The target is small ribosomal subunit protein bS6 from an unclassified Spirochaetota bacterium.

Target sequence: MRKYEILYILDPQEEAYKRAIGDIKNRYEKIGAKLLNENNMGKRRLAYEIKKKTDGYYYVTQIEVEDIKNLEEFEKDLKHNQDVIRHMKIRL

Starting minibinder: ELDVEDFLGLSRSKIIIILADIINRFGGSKEVIQLLKEILEAYKDEDDEDFREFIEEALEYAEKIRKQ

A model of the two together, with the target as the first chain:
Amino acid sequence: MRKYEILYILDPQEEAYKRAIGDIKNRYEKIGAKLLNENNMGKRRLAYEIKKKTDGYYYVTQIEVEDIKNLEEFEKDLKHNQDVIRHMKIRL
Amino acid sequence: ELDVEDFLGLSRSKIIIILADIINRFGGSKEVIQLLKEILEAYKDEDDEDFREFIEEALEYAEKIRKQ
Repeated sequence: MRKYEILYILDPQEEAYKRAIGDIKNRYEKIGAKLLNENNMGKRRLAYEIKKKTDGYYYVTQIEVEDIKNLEEFEKDLKHNQDVIRHMKIRL
Repeated sequence: ELDVEDFLGLSRSKIIIILADIINRFGGSKEVIQLLKEILEAYKDEDDEDFREFIEEALEYAEKIRKQ
């Protein structure tokens, strides 16, 4: 099994980032990722503009996953999720 | 004030968040650019494609606004 830290920059609107967090956690269950920890870091100004946004909601998770192919598929789906501005996967 | 050694003990997510704040406050100053270069060097051998990409993009942005 492998451990990752995934940082999400989510839409700063409350309804949007709460929906995104729910979707992320639901998808973790579907791919068999074990949620080890989560941190709501809150709304912050971005370092630079991404997708015409200057602010974002930072959400950080640590997960454990057996099969990285399922995680990689989820990462591809994130690129089409309008509630997710950007994500970054960091191997632990 | 911007010392790379203050960052080496932090998680990479924390580094990203703090750097975003620093760039917003200080822009493309020489100190910010030097810090970003030093972080890139410190993490050059890490298997963290997304982390290094963020730092490279941040450095590129900081250098761009400094030249304007």

All the structures and binding effects here are computed predictions, not measurements.

Swapped into the starting design, S13A and F54M leave predicted binding about the same. In binder helix 2, A13 gives up serine's hydrogen bonds to target E5 and simply rests against E5 and V60. In helix 4, M54 keeps the contact with target M88 but trades A47 for R86, while the binder's D47 and D48 let go of target R91. The mutations could be neutral or could cancel out. The starting sequence remains the working design.

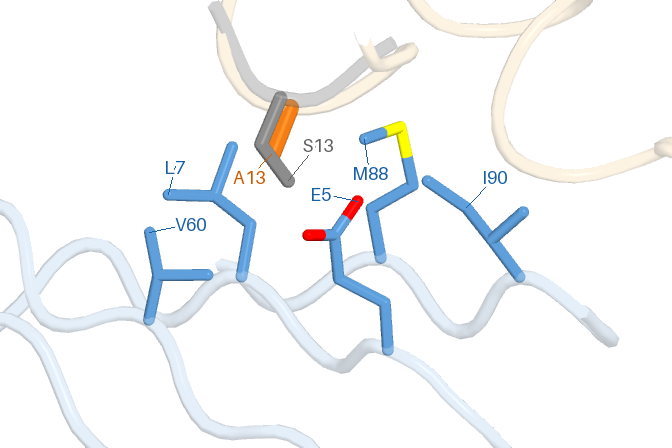
S13A beside target E5, L7 and V60, with the old side chain gray, the new one orange and target residues blue. In every panel, a dashed line is a polar contact in that particular model; some don't hold up in repeat predictions, and the text doesn't count them.

With the working design as the baseline, S13R plus E57V sharply lowers predicted affinity, and no reliable bound pose emerges. Arginine may be too bulky for the spot serine occupies against target E5 and V60. Valine, in helix 4, cannot reproduce E57's hydrogen bond to target Y48 or its salt bridge to R86. Either could be responsible.

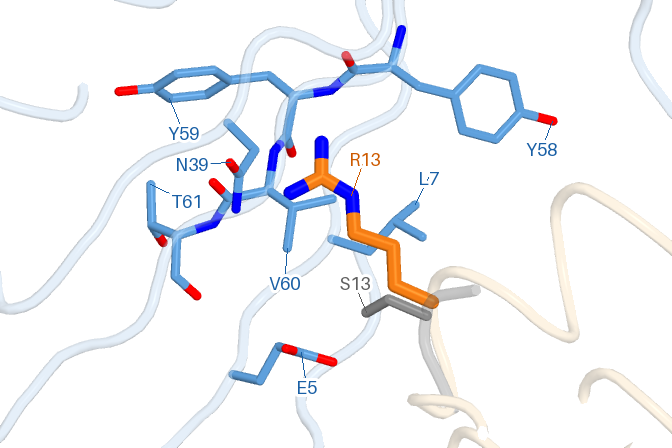
S13R laid onto the earlier design's pose, near target E5, L7, Y58 and V60.

Following A20N, the complex shows improved binding in the prediction. Alanine at this helix 2 position only touches target A47. Asparagine lies against target L46 and A47 and hydrogen bonds to the backbone of R45 and A47. An amide suits a loop's exposed backbone, which probably explains the gain. Binder Y61 also picks up a bond to the target A47 backbone, though binder D48 loses its bond to target R91. A20N is carried forward.

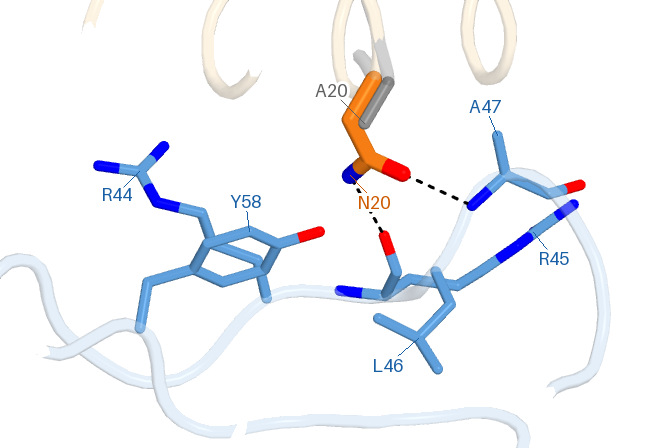
A20N alongside target R45, L46, A47 and Y58.

The mutant carrying R12V and N20K is predicted to associate far less readily than the working design. Before the change, binder R12 in helix 2 leans on target I90 and binder N20 bonds to the target backbone; afterwards, the binder cannot be placed with confidence. Replacing a short amide with a long, charged lysine is a plausible cause, but this pair cannot separate the effects.

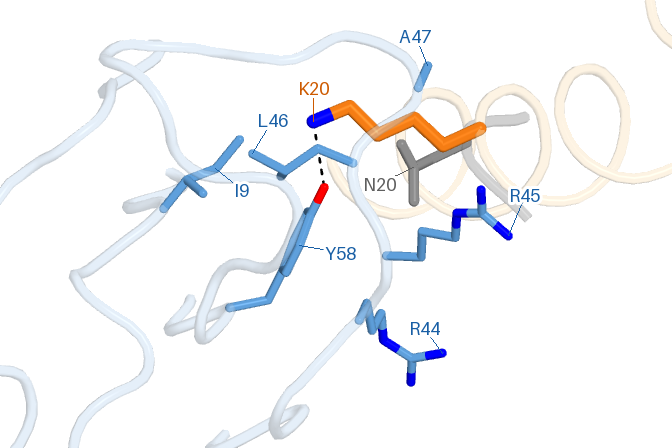
N20K with target R44 through A47 and Y58.

Introducing E57W and Y61F into helix 4 severely impairs modelled binding. Binder E57 had engaged target Y48 and R86, and binder Y61 had hydrogen bonded to the target A47 backbone. Tryptophan removes the negative charge and phenylalanine removes the hydroxyl, so lost polar contacts are a reasonable guess, although the mutant has no trustworthy pose to check.

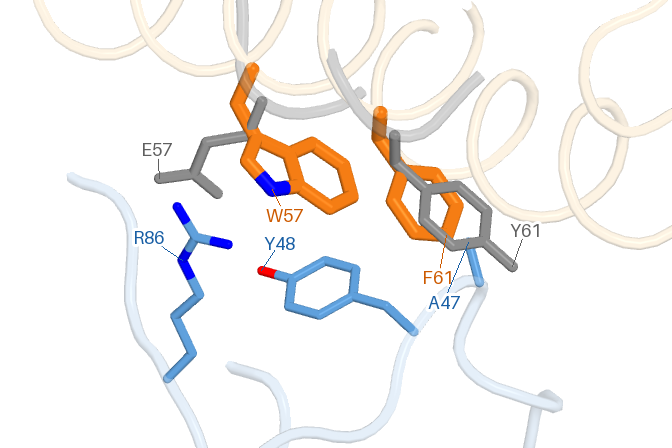
E57W and Y61F near target A47, Y48 and R86.

Relative to the working design, E1S with S13A raises predicted affinity. Binder position 1 makes no lasting target contact as either residue. A13 stays against target E5 but loses serine's hydrogen bonds to it and the contact with V60. These contacts don't explain the improvement, and neither mutation can be credited alone. Both join the working design.

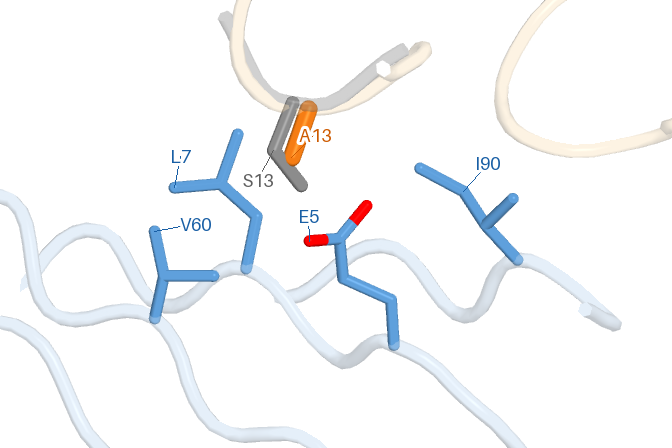
S13A among target E5, L7, V60 and I90.

After A58H, computed binding is essentially unchanged. Alanine in helix 4 only grazes target Y48, whereas histidine sits against it and forms a hydrogen bond. Binder F51 and F54 gain hydrophobic contacts too, but binder R12 and D50 lose their bonds to the target backbone at R91 and K89. The gains and losses may balance, and A58 stays.

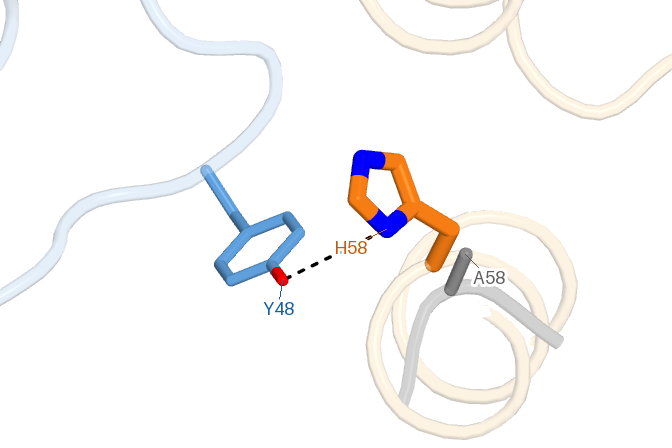
A58H next to target Y48.

The R12A mutant is expected to bind about as readily as the working design. Alanine still touches target I90 but cannot make arginine's hydrogen bond to the R91 backbone, which binder D48 now contacts instead. The long, charged side chain appears dispensable, but removing it brings no advantage, so R12 remains.

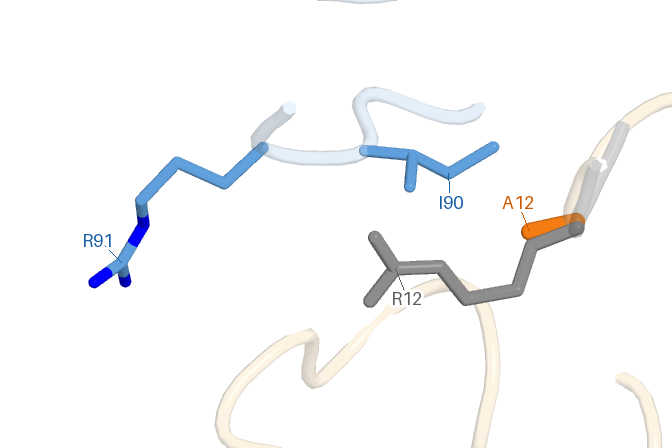
R12A beside target I90 and R91.

Put into the working design together, R12F and E57K greatly weaken predicted binding. F12 keeps contact with target I90 and loses the R91 backbone bond, a loss already tolerated in R12A. Suspicion therefore falls more on K57, which still touches target Y48 but no longer hydrogen bonds to it, and has the same charge as target R86. Binder D50 and E53 form salt bridges with that arginine instead, without rescuing the mutant.

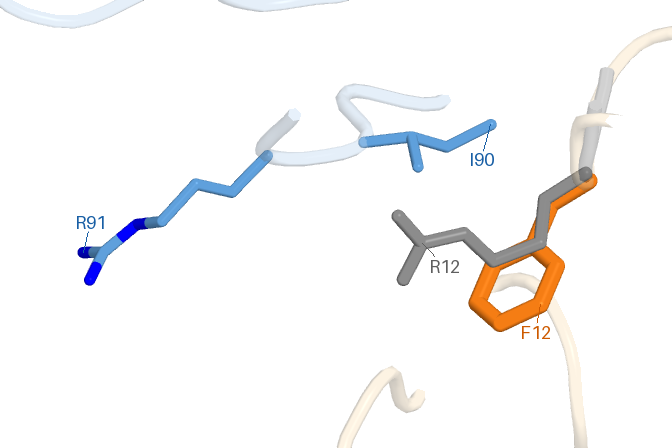
R12F with target I90 and R91.

Against the same baseline, E57Y alone lowers predicted affinity by a wide margin. Tyrosine lies against target Y48, but the hydrogen bond to Y48 and the salt bridge to target R86 are gone. Little else changes, which suggests that aromatic contact is a poor substitute for a carboxylate able to serve both partners.

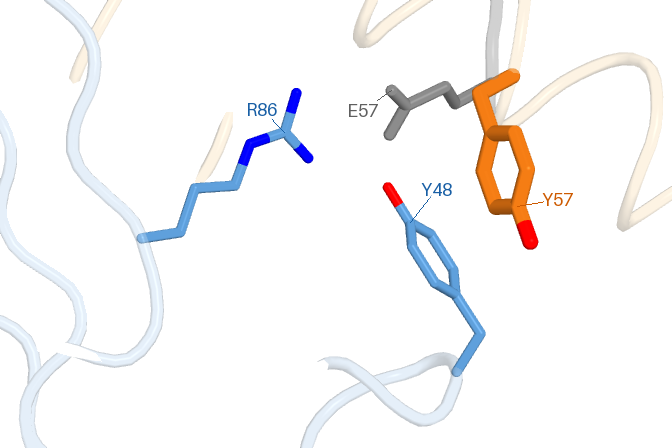
E57Y near target Y48 and R86.

Following F54M on its own, the modelled complex shows impaired binding. Methionine retains target M88 and reaches R86, and binder F51 also comes into contact with M88, while binder R12 loses its bond to target R91. The contacts give no clear cause; a rigid ring may simply fit this setting better than a flexible chain. Such a cost could have masked a benefit from S13A in the first mutant.

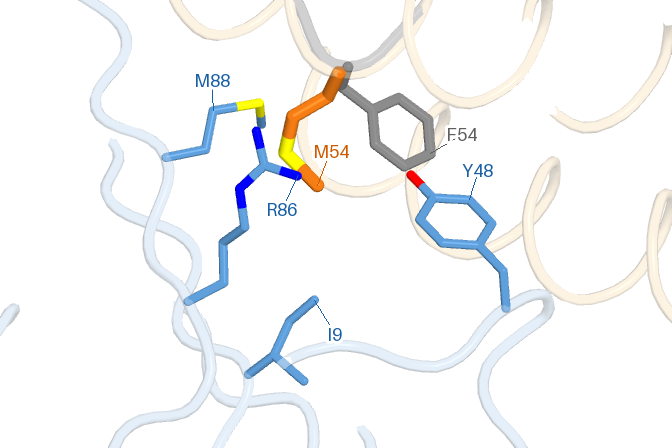
F54M among target I9, Y48, R86 and M88.

The I17Y mutant is predicted to associate much less readily than the working design. Isoleucine in helix 2 nestles among target L7, M41, R44 and Y58. Tyrosine adds a hydrogen bond to R44 but loses L7, and binder N20 no longer lies against target A47. The long, flat ring probably fits this patch of sheet less well than a compact, branched side chain.

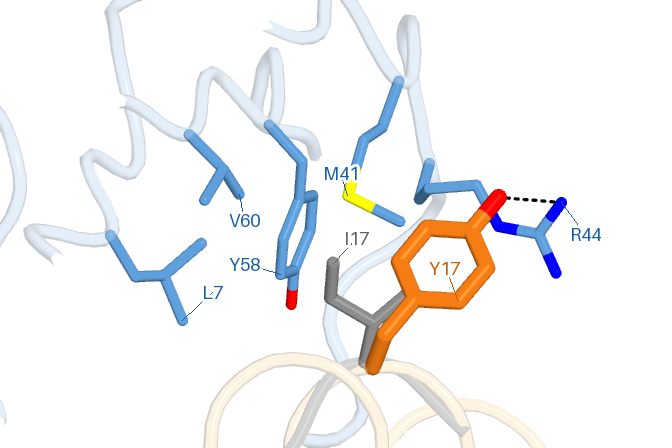
I17Y surrounded by target L7, M41, R44, Y58 and V60.

Added to the working design, E38Q and D48S boost predicted binding. Position 38, in helix 3, has no persistent target contact before or after. In the binder loop, D48 only brushes target I90, whereas serine settles against it and hydrogen bonds to the target R91 backbone. The backbone of binder A13 also gains a bond to target E5. A closer fit by the small, neutral serine is plausible, but both mutations remove negative charge and neither is tested alone. Both are kept.

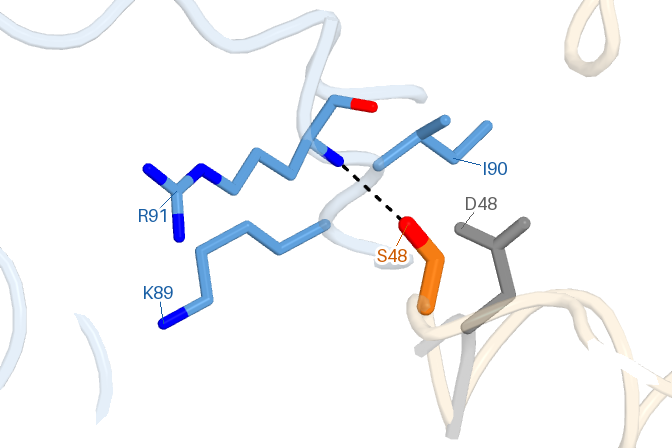
D48S alongside target K89, I90 and R91.

Compared with this updated design, N20A plus I23M lowers computed affinity. Position 23 in helix 2 touches target A47 with either side chain. Returning position 20 to alanine removes the hydrogen bonds to target Y58 and the backbone of R45 and A47, and binder Y61 loses its A47 bond too. That mirrors the earlier gain from A20N, although M23 may contribute.

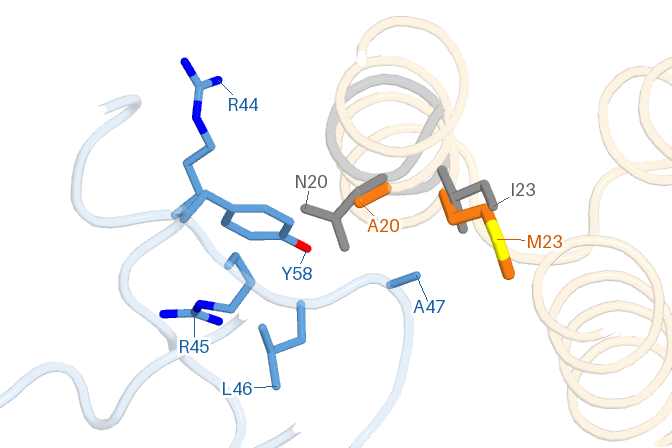
N20A and I23M near target R45, L46, A47 and Y58.

With D50M and F54M in place, the complex shows about the same predicted binding. In helix 4, D50 bonds to the target K89 backbone but sits near the like charge of target E75. Methionine gives up both interactions and lies along target H87, M88 and K89. M54 again touches target R86 and M88, this time without a net penalty, so its effect seems to depend on context. Neither mutation is adopted.

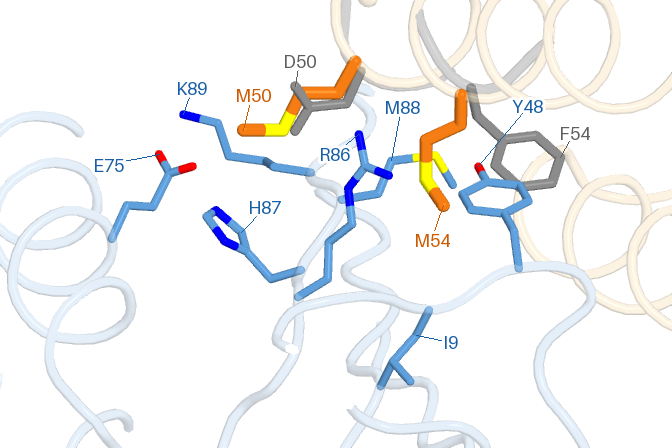
D50M and F54M with target E75, R86, H87, M88 and K89.

The single mutant D50M is expected to associate about as readily as the working design. Methionine again covers target H87, M88 and K89, with no changes elsewhere. Added nonpolar contact and relief from repulsion by target E75 may just offset the lost backbone hydrogen bond. D50 stays.

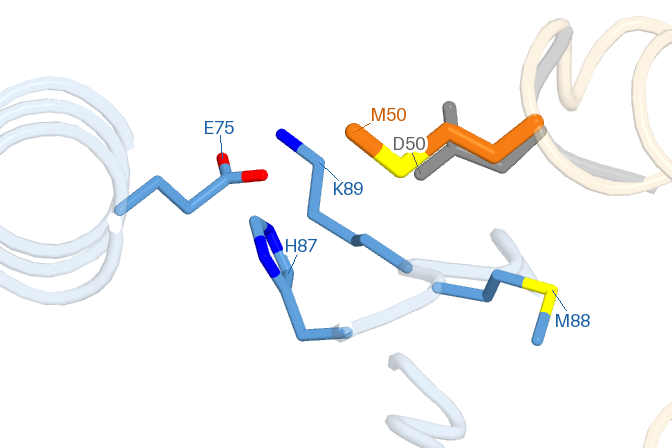
D50M beside target E75, H87, M88 and K89.

Swapping in D21M and S48A strongly impairs predicted binding. D21 in helix 2 forms a salt bridge with target R44, which methionine hardly reaches. Alanine at binder position 48 loses serine's contact with target I90 and its bond to the R91 backbone. Polar contacts thus disappear at separate sites, and either loss could matter. A new salt bridge from binder D47 to target R91 does not make up the difference.

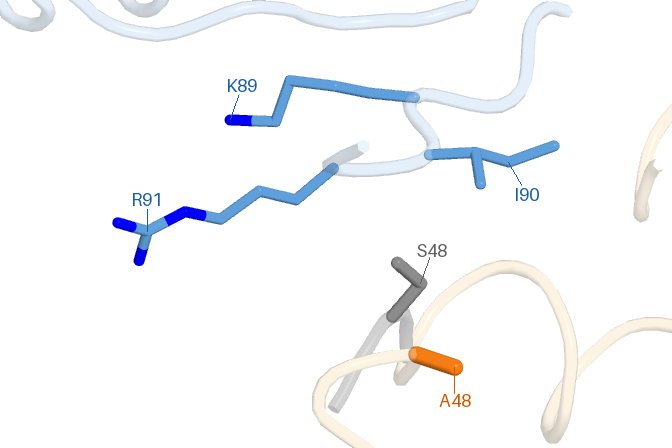
S48A near target K89, I90 and R91.

Taking the working design as the reference, A58H with Y61A keeps modelled affinity near baseline. Both new side chains touch target Y48, but Y61's bond to the target A47 backbone is lost, and binder S48 shifts its backbone partner from target R91 to K89. Either the tyrosine is dispensable or histidine compensates for it. The pair is not kept.

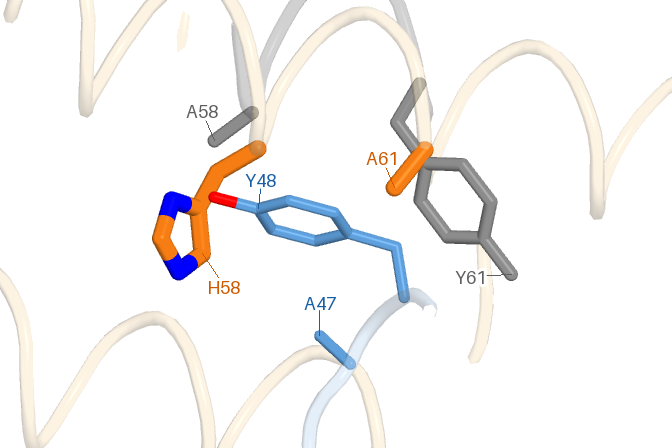
A58H and Y61A beside target A47 and Y48.

Following I17F, the complex shows weaker predicted binding. Like tyrosine, phenylalanine keeps target M41, R44 and Y58 but loses L7. Because this happens without a hydroxyl, ring shape is probably part of the problem in both mutants, though the penalty is smaller here. I17 is retained.

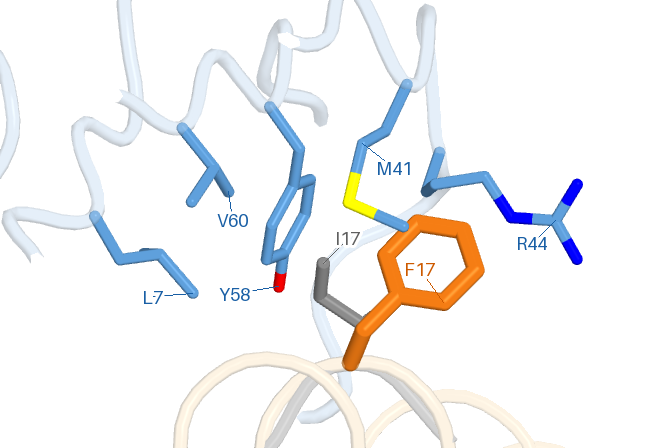
I17F among target L7, M41, R44, Y58 and V60.

The best design overall carries E1S, S13A, A20N, E38Q and D48S. It is predicted to bind far better than the start, with a confidently modelled interface.

Final sequence: SLDVEDFLGLSRAKIIIILNDIINRFGGSKEVIQLLKQILEAYKDEDSEDFREFIEEALEYAEKIRKQ

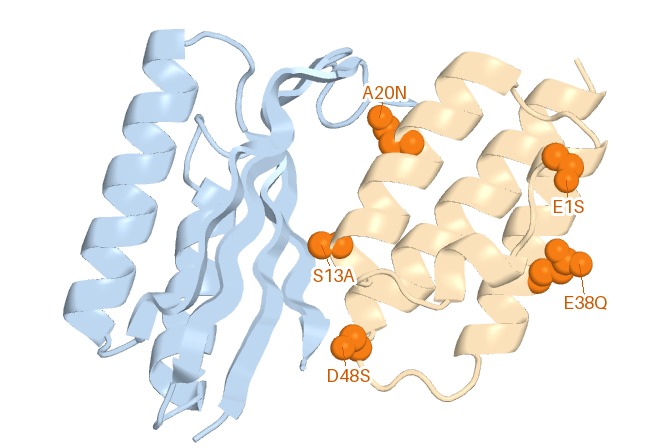
The whole final complex, with the target pale blue, the binder pale orange and side chains that differ from the start as orange spheres.

For this target, the predictions favor a binder whose helix 2 puts compact side chains against the sheet: a small residue at 13 by target E5 and V60, I16 against target L7 and M88, and isoleucine rather than an aromatic ring at 17. Asparagine at 20, bonding to the target backbone at R45 and A47, is the only improvement isolated to a single mutation. Nearby, binder N24 also bonds to that stretch of backbone, and D21 pairs with target R44.

In helix 4, they favor glutamate at 57 to engage target Y48 and R86, with phenylalanine the safer choice at 54 against target M88. Serine at binder position 48 appears to suit target I90 and R91, though the evidence for it, as for D21, comes from paired mutations. Binder positions 12, 50, 58 and 61 tolerate at least some changes. The predictions argue most directly against aromatic rings at 17 and losing the carboxylate at 57, and more tentatively against long, positive side chains at 13 or 20 and stripping the polar groups from 21 and 48 together.